# Mutations in an antibody Fv designed against an Lrp/AsnC family transcriptional regulator

Target, an Lrp/AsnC family transcriptional regulator from Actinomadura syzygii: MVRAYVLIQVGTGEVLAHRAAIARVDGVVAVSAVVGPYDAIGLVEADTLDGLERITVEGIQAVAGVTRTITCPVRGSGTAIETSHRMTRRTPTEPPATAQTA

Starting Fv: VH: QVHLVQSGAEVKEPGSSVTVSCKASGGSSSTYARSWVRQAPGQGLEWMGGIIPSRGITTSAQRFQGRVTFTADESTTTVYMDLSSLRSDDTAVYYCARTKFYYEGLFDSPTHDGFESWGQGTLVTVSS VL: EIVMTQSPATLSLSSGERATLSCRASRSVDNKLAWYQQKPGQAPRLLIYDASSLKTGFSARFAGSGSGTEFTLTISSLQSEDSAIYYCQQYLDSSSYTFGQGTKVEIK

Computed backbone of the complex, before any changes:
Amino acid sequence: MVRAYVLIQVGTGEVLAHRAAIARVDGVVAVSAVVGPYDAIGLVEADTLDGLERITVEGIQAVAGVTRTITCPVRGSGTAIETSHRMTRRTPTEPPATAQTA
Amino acid sequence: QVHLVQSGAEVKEPGSSVTVSCKASGGSSSTYARSWVRQAPGQGLEWMGGIIPSRGITTSAQRFQGRVTFTADESTTTVYMDLSSLRSDDTAVYYCARTKFYYEGLFDSPTHDGFESWGQGTLVTVSS
Amino acid sequence: EIVMTQSPATLSLSSGERATLSCRASRSVDNKLAWYQQKPGQAPRLLIYDASSLKTGFSARFAGSGSGTEFTLTISSLQSEDSAIYYCQQYLDSSSYTFGQGTKVEIK
């Protein structure tokens, strides 16, 4: 799994009107409205670097109003260590009972 | 195109347990939640709970708490539902379903847009 | 939990007629409402989300409307392939997703 922050510019500057549409793009985990030269920062996750580019180009950039994106891959994301930490999946251990959404 | 493929039909004795698996073919994404919905013969749909594998978050519907467990194996894109202490009114078709989750704000709970993909269903029959 | 109530239980119409299905929530669910179509022996299919957004792959003959507690699914010109059971579902309360009991649509 690879992670990136994506800086997102909206032509009207009205990021609140477009945030939900951006957040619904497959692979987009979160979208935060920000103050600065860009209007929002998205958190994106993909299996590969090619997948990351597809999410940004075919997904985020296709949302009406989005004019520019800059993709900032997270250093060290995509290492195999992530899979070794997912011991709660197919194991005969007690499940957590604290989740609210799923 | 994503396809959810479930394990085959099962016949169980009262008091036993069942495990139903659901594999997503066509790849995986960390932004998907998997849910389980059952349908007794001739009846409507009942949500049982689900899991967000990438976050290790599970939720069980109140009426199944203590009897249902959800687990995942992300290396095989497979989720599992374990239902224990089976009784005759647990006879149903068990569906797995998938939805995209996302966060709209820094401290918000995740949300989604309904169950967009469904498995073929698994009939579990609990003999009386 | 939020109770979803659908009416009518069965809707029998001729081909080409306009079908109107109602769904009522016991509390406001804002626009967090979905409609599903289920044909015999098949899994449900997501038809409408966010109360009015039509899922890709369905004809524009289907339209969803409403918000809060009152919702409507309309089929503008009923076709034989539209015979199915239709379920509404709220997803505002993420700890207890609930479905309506269904409306069966059939062609005379």
């Amino acid at each position: 799994m690879v992670r990136a922050y994506v800086l997102i510019q909206v032509g009207t500057g009205e990021v609140l009107a477009h945030r939900a549409a951006i957040a619904r793009v497959d692979g987009v985990v979160a979208v935060s409205a920000v103050v600065g030269p860009y209007d929002a920062i998205g958190l994106v996750e993909a299996d590969t670097l090619d997948g990351l580019e597809r999410i940004t180009v075919e997904g985020i950039q296709a949302v009406a109003g989005v004019t520019r994106t800059i993709t900032c891959p997270v250093r060290g994301s995509g290492t195999a260590i992530e899979t070794s930490h997912r011991m709660t999946r197919r194991t005969p251990t007690e499940p957590p009972a604290t989740a609210q959404t799923a | 195109q994503v396809h959810l493929v479930q394990s085959g039909a099962e016949v169980k004795e009262p008091g036993s347990s069942v495990t139903v698996s659901c594999k997503a073919s066509g790849g995986s994404s960390s932004t998907y939640a998997r849910s389980w919905v059952r349908q007794a013969p001739g009846q409507g749909l009942e949500w049982m709970g689900g899991i967000i594998p990438s976050r290790g978050i599970t939720t069980s519907a109140q009426r199944f708490q203590g009897r249902v467990t959800f687990t995942a194996d992300e290396s095989t894109t497979t989720v599992y539902m374990d239902l224990s202490s089976l009784r005759s009114d647990d006879t149903a078709v068990y569906y797995c379903a998938r939805t995209k989750f996302y966060y709209e704000g820094l401290f918000d709970s995740p949300t989604h847009d309904g169950f967009e993909s469904w498995g073929q269903g698994t009939l579990v029959t609990v003999s009386s | 939990e939020i109770v979803m109530t659908q009416s009518p239980a069965t809707l029998s119409l001729s081909s080409g007629e306009r079908a109107t299905l109602s769904c009522r929530a016991s509390r406001s669910v804002d626009n967090k409402l979905a409609w599903y179509q289920q044909k015999p022996g098949q899994a449900p299919r997501l038809l409408i989300y966010d109360a009015s957004s039509l899922k890709t792959g369905f004809s524009a003959r289907f339209a969803g409307s409403g918000s809060g507690t009152e919702f409507t699914l309309t089929i503008s010109s009923l076709q034989s392939e539209d015979s199915a059971i239709y379920y509404c579902q709220q997803y505002l309360d993420s700890s207890s997703y609930t479905f309506g009991q269904g409306t069966k649509v059939e062609i005379k």

The site on the target ran from a helix (Arg19 to Arg24) through a short loop (Val25 to Val28) into a strand (Val29 to Ser32), and also took in Met1, Leu43 and Glu45. In the starting design, heavy-chain CDR-H1 met the loop and Glu45, CDR-H2 also reached Glu45, and CDR-H3 lay across the helix, loop and strand. Light-chain Asp50 formed a salt bridge with target Arg24.

All structures and changes in binding described here were predicted by computation, and none was observed experimentally. Residues are numbered sequentially along each chain rather than by an antibody convention. Each variant was made from, and compared with, the parent sequence, meaning the best design up to that point.

(1) Heavy-chain Tyr103→Ile and Gly105→Arg, both in CDR-H3, together ranked lower than the starting design and were dropped. Tyr103 had rested against target Val29 and Ala30, with a main-chain hydrogen bond to Val29, while Gly105 had no stable contact. The variant could not be placed reliably on the target, so its contacts were unknown, and neither mutation could be blamed alone.

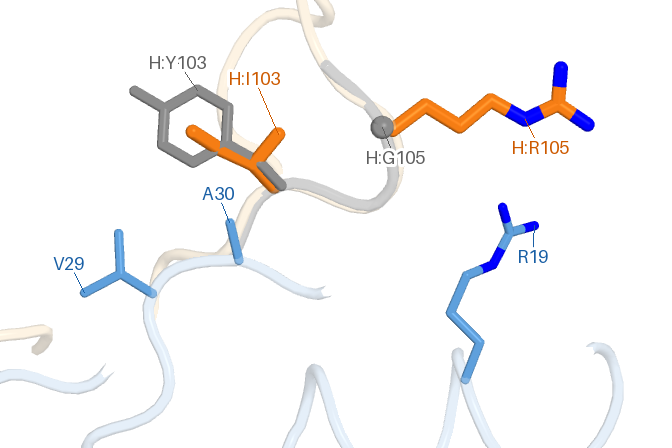
Heavy-chain Tyr103→Ile and Gly105→Arg are shown with old side chains in gray, new ones in orange, and target Arg19, Val29 and Ala30 in blue. These views use one predicted model apiece and draw its polar contacts as dashes; the text goes by what most predictions agree on, which may be fewer bonds.

(2) Heavy-chain Gly105→Asn was expected to help, and this variant became the parent sequence. Neither residue made a lasting contact with the target, although the pose shifted. Asparagine is less flexible than glycine and may have favored a useful loop shape, but the contacts did not explain the gain.

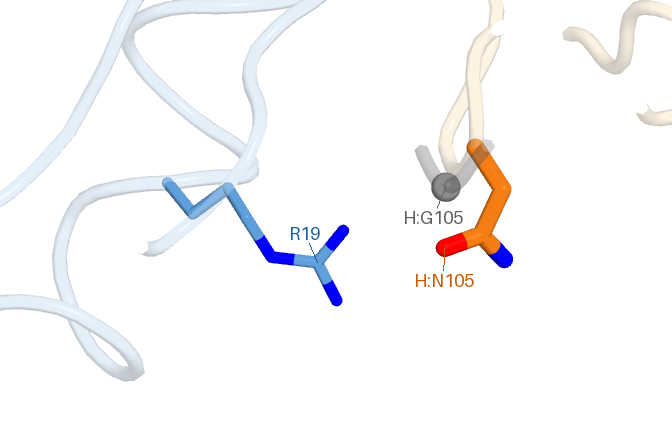
Heavy-chain Gly105→Asn is shown near target Arg19.

(3) With heavy-chain Lys100→Arg in CDR-H3, the design ranked far lower, and lysine was retained. Lys100 had donated hydrogen bonds to the backbone of target Ala23 and Val28, where the helix gives way to the loop. The variant had no dependable pose. Since arginine preserves the positive charge, the size and geometry of lysine's compact amino group probably mattered.

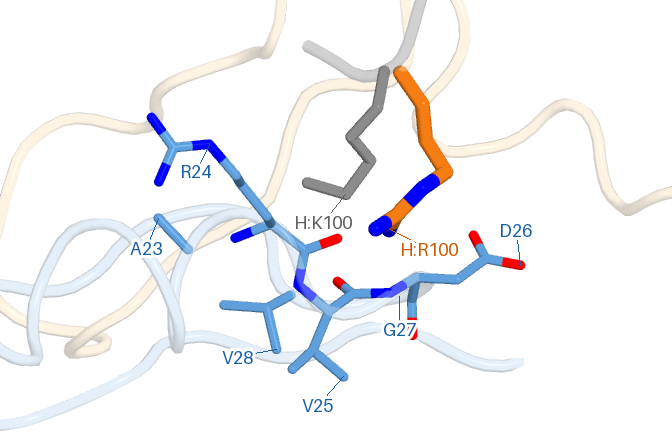
Heavy-chain Lys100→Arg is overlaid on the parent's pose beside target Ala23 through Val28.

(4) Heavy-chain Lys100→Tyr combined with Asp113→Trp, also in CDR-H3, was expected to hurt severely and was discarded. The pair removed both the lysine that bonded to the target backbone and the aspartate that formed a salt bridge with target Arg24. No trustworthy arrangement of the complex emerged, and the effects of the two bulky replacements could not be separated.

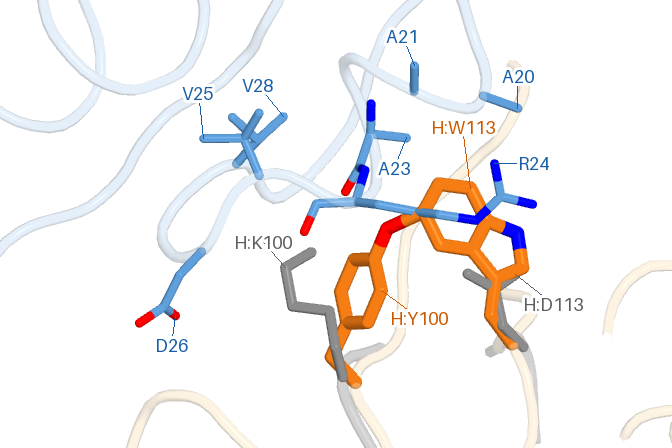
Heavy-chain Lys100→Tyr and Asp113→Trp are overlaid on the parent's pose near target Ala20, Ala23, Arg24 and Val28.

(5) Heavy-chain Ser30→Arg, in CDR-H1, ranked higher and was carried forward. Serine had touched target Met1 and hydrogen-bonded to Glu45. Arginine kept the Met1 contact and formed a salt bridge with Glu45, and this pairing of opposite charges was the likely source of the gain. The pose also moved, bringing heavy-chain Lys100 against target Arg24 and placing heavy-chain Arg55 near the like-charged target Arg3.

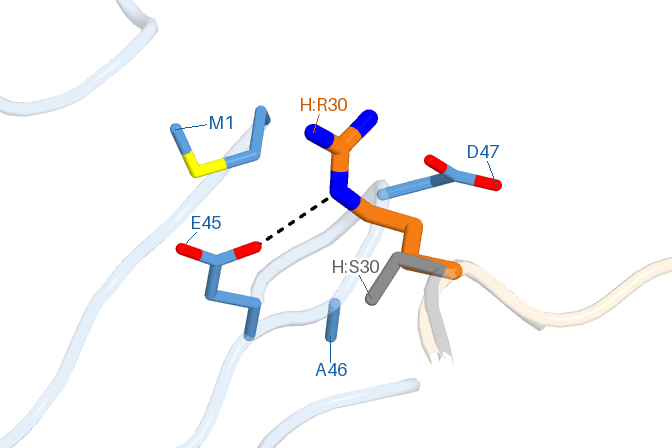
Heavy-chain Ser30→Arg is shown with target Met1, Glu45, Ala46 and Asp47, with the parent superimposed on the new pose.

(6) The CDR-H2 mutation heavy-chain Thr58→Trp ranked far lower and was not kept. Threonine had made no consistent contact, whereas tryptophan lay against Pro96 in the target's C-terminal region. The pose changed, and heavy-chain Arg55 moved away from target Arg3. Neither contact change looked harmful, so the contacts left the large drop unexplained.

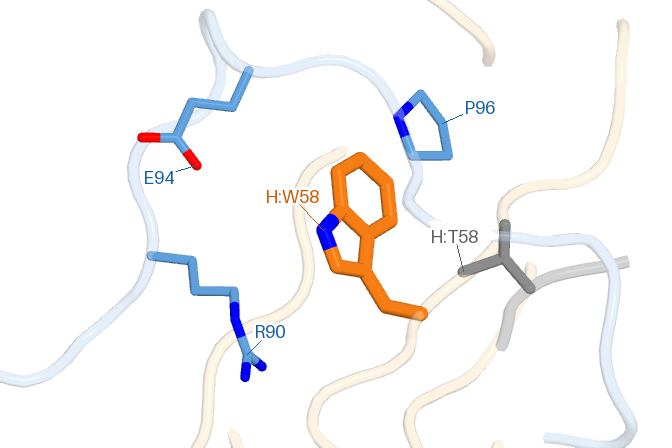
Heavy-chain Thr58→Trp is shown with target Arg90, Glu94 and Pro96.

(7) Heavy-chain Lys100→Gln was expected to hurt greatly, leaving the parent sequence unchanged. Lysine had bonded to the backbone of target Ala23 and Val28 and leaned on Arg24, but the variant could not be positioned with confidence. Glutamine can donate hydrogen bonds, yet it is shorter and neutral, which suggested that reach or charge was also needed.

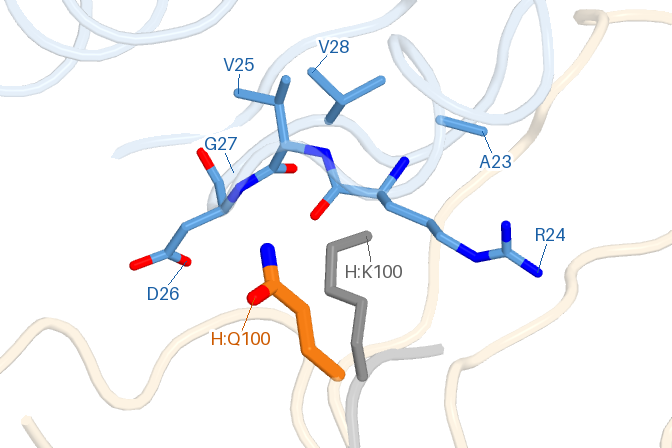
Heavy-chain Lys100→Gln is overlaid on the parent's pose with target Ala23 through Val28.

(8) The heavy-chain Tyr103→Phe variant ranked lower, so tyrosine stayed. Phenylalanine preserved both the packing and the main-chain hydrogen bond with target Val29 and, in a shifted pose, also touched target Ala102. The tyrosine hydroxyl therefore seemed useful, although no contact of its own accounted for the difference.

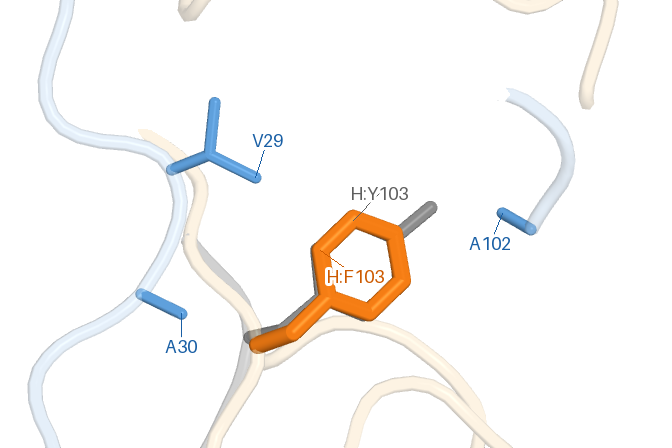
Heavy-chain Tyr103→Phe is shown with target Val29, Ala30 and Ala102.

(9) Heavy-chain Tyr103→Arg ranked far lower and was set aside. Arginine made main-chain hydrogen bonds with target Val29 and Val31, but packed against Ala30 in place of Val29. As the pose moved, neighboring CDR-H3 residues gained contacts with target Arg19 and Arg24. However, heavy-chain Ser29 and Thr31 lost their hydrogen bonds to target Asp26, and Thr31 also lost its bond to Gly27. A charged side chain probably suited the nonpolar Val29 surface poorly, and the losses in CDR-H1 appeared to outweigh the gains.

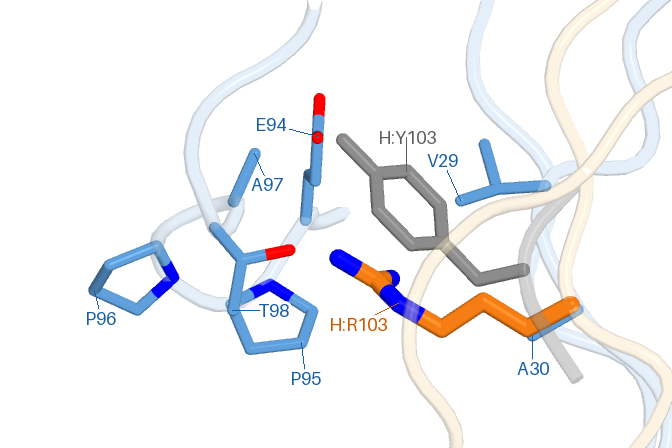
Heavy-chain Tyr103→Arg is shown with target Val29, Ala30 and Glu94 through Thr98.

(10) Heavy-chain Thr111→Ile and Gly114→Ser were together expected to help, and both entered the parent sequence. Neither CDR-H3 position held a steady contact before or after, but the pose shifted. Heavy-chain Tyr102 now met target Arg19, while heavy-chain Tyr103 gained packing against target Ala30 and a main-chain hydrogen bond with Val31. Heavy-chain Asp113 stopped packing against target Arg24 but kept its salt bridge. The benefit was probably indirect, through the seating of the loop, and could not be assigned to either mutation.

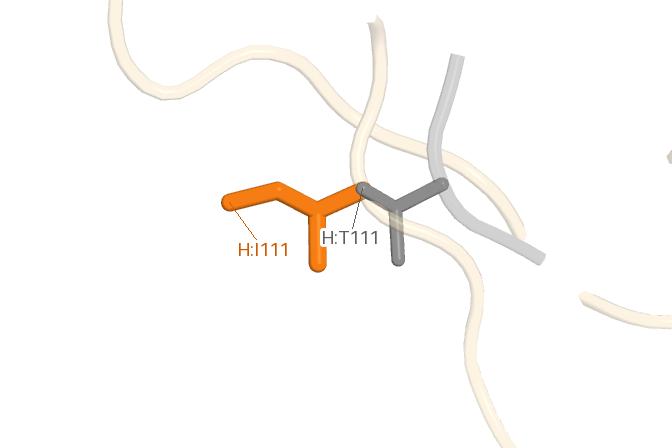
Heavy-chain Thr111→Ile is shown with no target residue near enough to draw.

(11) Heavy-chain Tyr32→His, in CDR-H1, left the ranking essentially unchanged and was not adopted. Both rings lay against target Asp26, so the smaller one appeared sufficient for this contact. A shift in pose brought heavy-chain Lys100 against target Ala23 without evident benefit.

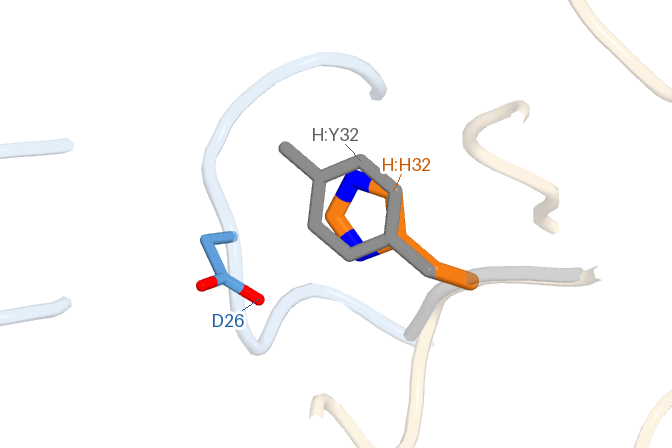
Heavy-chain Tyr32→His is shown beside target Asp26, with the parent superimposed on the new pose.

(12) A variant carrying heavy-chain Arg30→Val and His112→Ser ranked far lower and was rejected. Valine still touched target Met1 but could not form the salt bridge with Glu45. Position 112, in CDR-H3, had no stable contact in either form. Heavy-chain Ser29 also lost its hydrogen bond to target Asp26, and heavy-chain Tyr102 its packing against target Arg19. The missing salt bridge was a plausible cause, in keeping with variant 5, though an effect of His112→Ser could not be excluded.

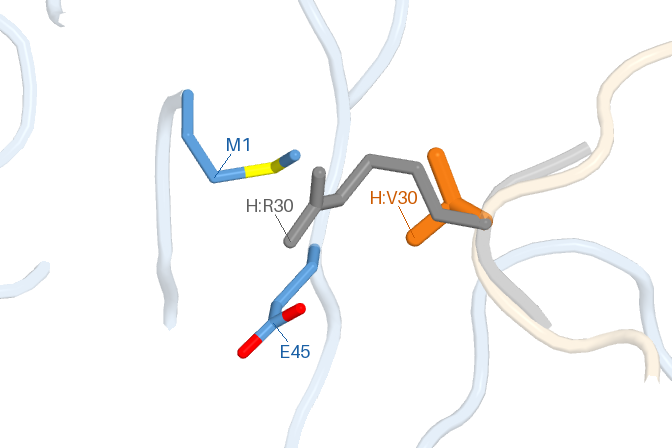
Heavy-chain Arg30→Val is shown with target Met1 and Glu45, with the parent superimposed on the new pose.

(13) Heavy-chain Leu106→His, in CDR-H3, was expected to hurt, and leucine remained. Leucine had covered target Ala30 and Leu43, a nonpolar patch on the strands. Histidine made no persistent contact, and heavy-chain Tyr102 came away from target Arg19. The more polar ring was probably a poor match for this patch.

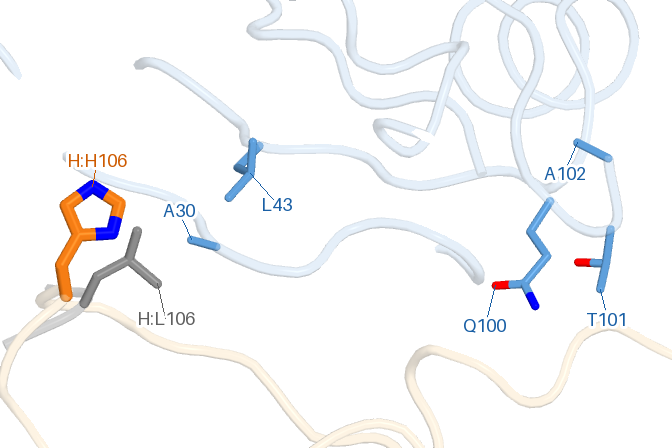
Heavy-chain Leu106→His is shown with target Ala30, Leu43 and Gln100 through Ala102.

(14) With heavy-chain Asp113→Phe, the design ranked higher and became the parent sequence. Aspartate's salt bridge with target Arg24 gave way to packing of the ring against Ala20, Ala23 and Arg24. The small alanines leave an open, nonpolar face on the helix, and covering it was apparently worth more than the charge pair. Light-chain Asp50 offered Arg24 another acidic partner, which may have limited the cost.

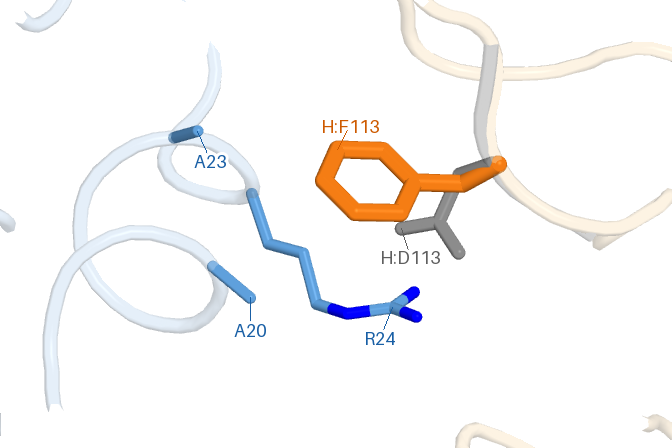
Heavy-chain Asp113→Phe is shown with target Ala20, Ala23 and Arg24.

(15) Heavy-chain Tyr102→Ile with Tyr103→Asp was expected to hurt badly, and neither was retained. Tyr102 had spanned target Arg19 and Ala23, whereas isoleucine touched Ala23 and Val29. Aspartate at 103 kept the main-chain bond to target Val29 but lost the bond to Val31 and the packing against Val29 and Ala30. In the altered pose, heavy-chain Ser29 and Thr31 lost their hydrogen bonds to the target loop, and new contacts with target Arg19, Asp26 and Ser32 did not compensate. Placing a charge at the nonpolar strand may have contributed, but the mutations were not tested separately.

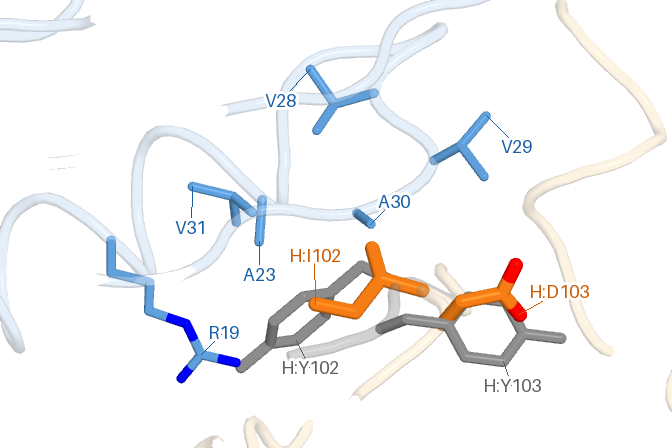
Heavy-chain Tyr102→Ile and Tyr103→Asp are shown with target Arg19, Ala23 and Val28 through Val31.

(16) Heavy-chain Tyr102→His with Tyr103→Asn ranked far below the parent sequence, which was kept. Histidine left the target helix for Ala30 and the backbone of Val31, while asparagine held on to Val29 alone. The pose changed, and heavy-chain Glu104 lost its salt bridge and packing with target Arg19 and its backbone hydrogen bond to Ser32. Heavy-chain Ser109 and Asp108 contacted those residues instead. Together, the smaller polar side chains seemed unable to hold CDR-H3 across helix and strand as the tyrosines had.

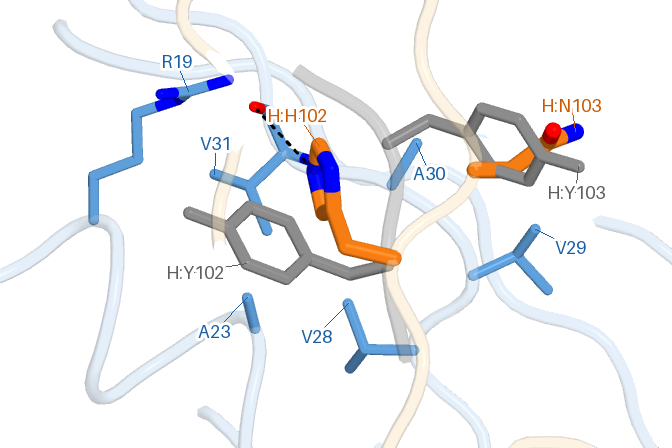
Heavy-chain Tyr102→His and Tyr103→Asn are shown with target Arg19, Ala23 and Val28 through Val31.

(17) Heavy-chain Tyr102→Phe ranked about level with the parent sequence and did not replace it. Phenylalanine lay against target Arg19 and Ala23 just as tyrosine had. The ring thus appeared to do the work here, and the hydroxyl seemed dispensable, unlike that of Tyr103.

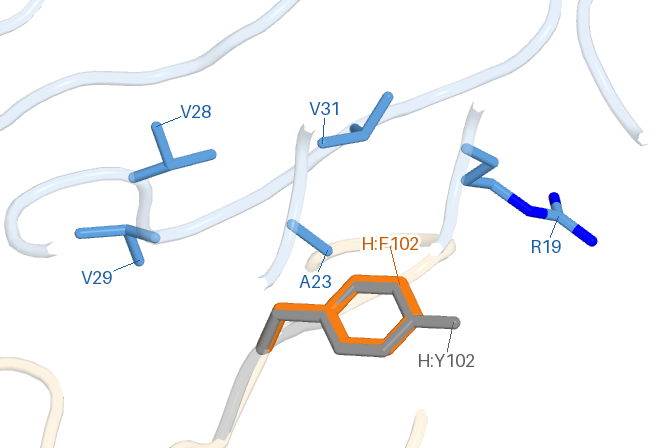
Heavy-chain Tyr102→Phe is shown with target Arg19, Ala23, Val28, Val29 and Val31.

(18) Heavy-chain Lys100→Gly was expected to hurt severely and was discarded. Removing the side chain eliminated the hydrogen bonds to target Ala23 and Val28 and the contact with Arg24. As the pose shifted, heavy-chain Thr31 lost its bonds to target Asp26 and Gly27, and heavy-chain Phe113 parted from target Ala20. Lysine therefore seemed to anchor the surrounding interface as well.

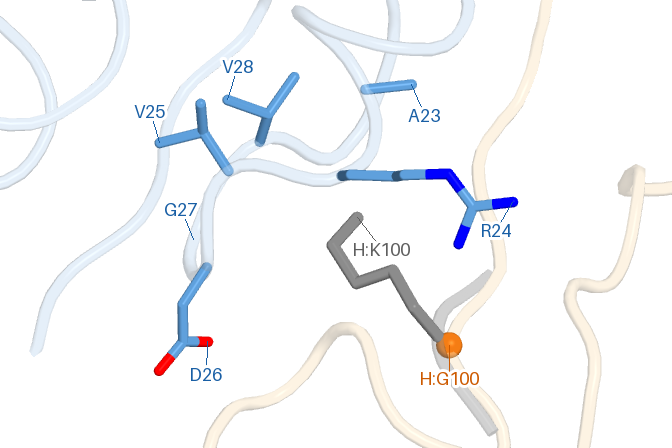
Heavy-chain Lys100→Gly is shown with target Ala23 through Val28.

The best design overall was variant 14: VH: QVHLVQSGAEVKEPGSSVTVSCKASGGSSRTYARSWVRQAPGQGLEWMGGIIPSRGITTSAQRFQGRVTFTADESTTTVYMDLSSLRSDDTAVYYCARTKFYYENLFDSPIHFSFESWGQGTLVTVSS VL: EIVMTQSPATLSLSSGERATLSCRASRSVDNKLAWYQQKPGQAPRLLIYDASSLKTGFSARFAGSGSGTEFTLTISSLQSEDSAIYYCQQYLDSSSYTFGQGTKVEIK

It carried heavy-chain Ser30→Arg, Gly105→Asn, Thr111→Ile, Asp113→Phe and Gly114→Ser, with the light chain unchanged. It ranked far higher than the starting design, and its interface was predicted with confidence.

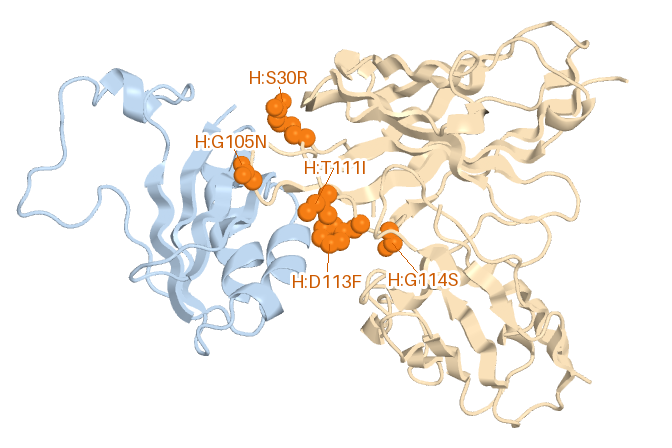
The whole final complex is shown with the target in pale blue, the binder in pale orange, and side chains that differ from the start as orange spheres.

Against this target, the predictions favored a lysine at heavy-chain 100, bonded to the target backbone at Ala23 and Val28, with nonpolar packing on either side. On the target helix, this meant tyrosine or phenylalanine at heavy-chain 102 and phenylalanine at 113. On the strands, it meant tyrosine at heavy-chain 103, its main chain paired with target Val29 and Val31, and leucine at heavy-chain 106 against target Leu43. Heavy-chain Asn105 and the Ile111 and Ser114 pair were also favored, perhaps for shaping CDR-H3.

Around this core, the predictions favored arginine at heavy-chain 30, opposite target Glu45. The modelled interface also included salt bridges from heavy-chain Arg55, heavy-chain Glu104 and light-chain Asp50 to target Glu45, Arg19 and Arg24, respectively, and hydrogen bonds from heavy-chain Ser29 and Thr31 to target Asp26, though none of these binder residues was varied. In the heavy chain, the predictions disfavored every replacement tried for Lys100 or Tyr103, even conservative ones, along with histidine at 106, tryptophan at 58, and changes that cost CDR-H1 its hydrogen bonds to the target loop.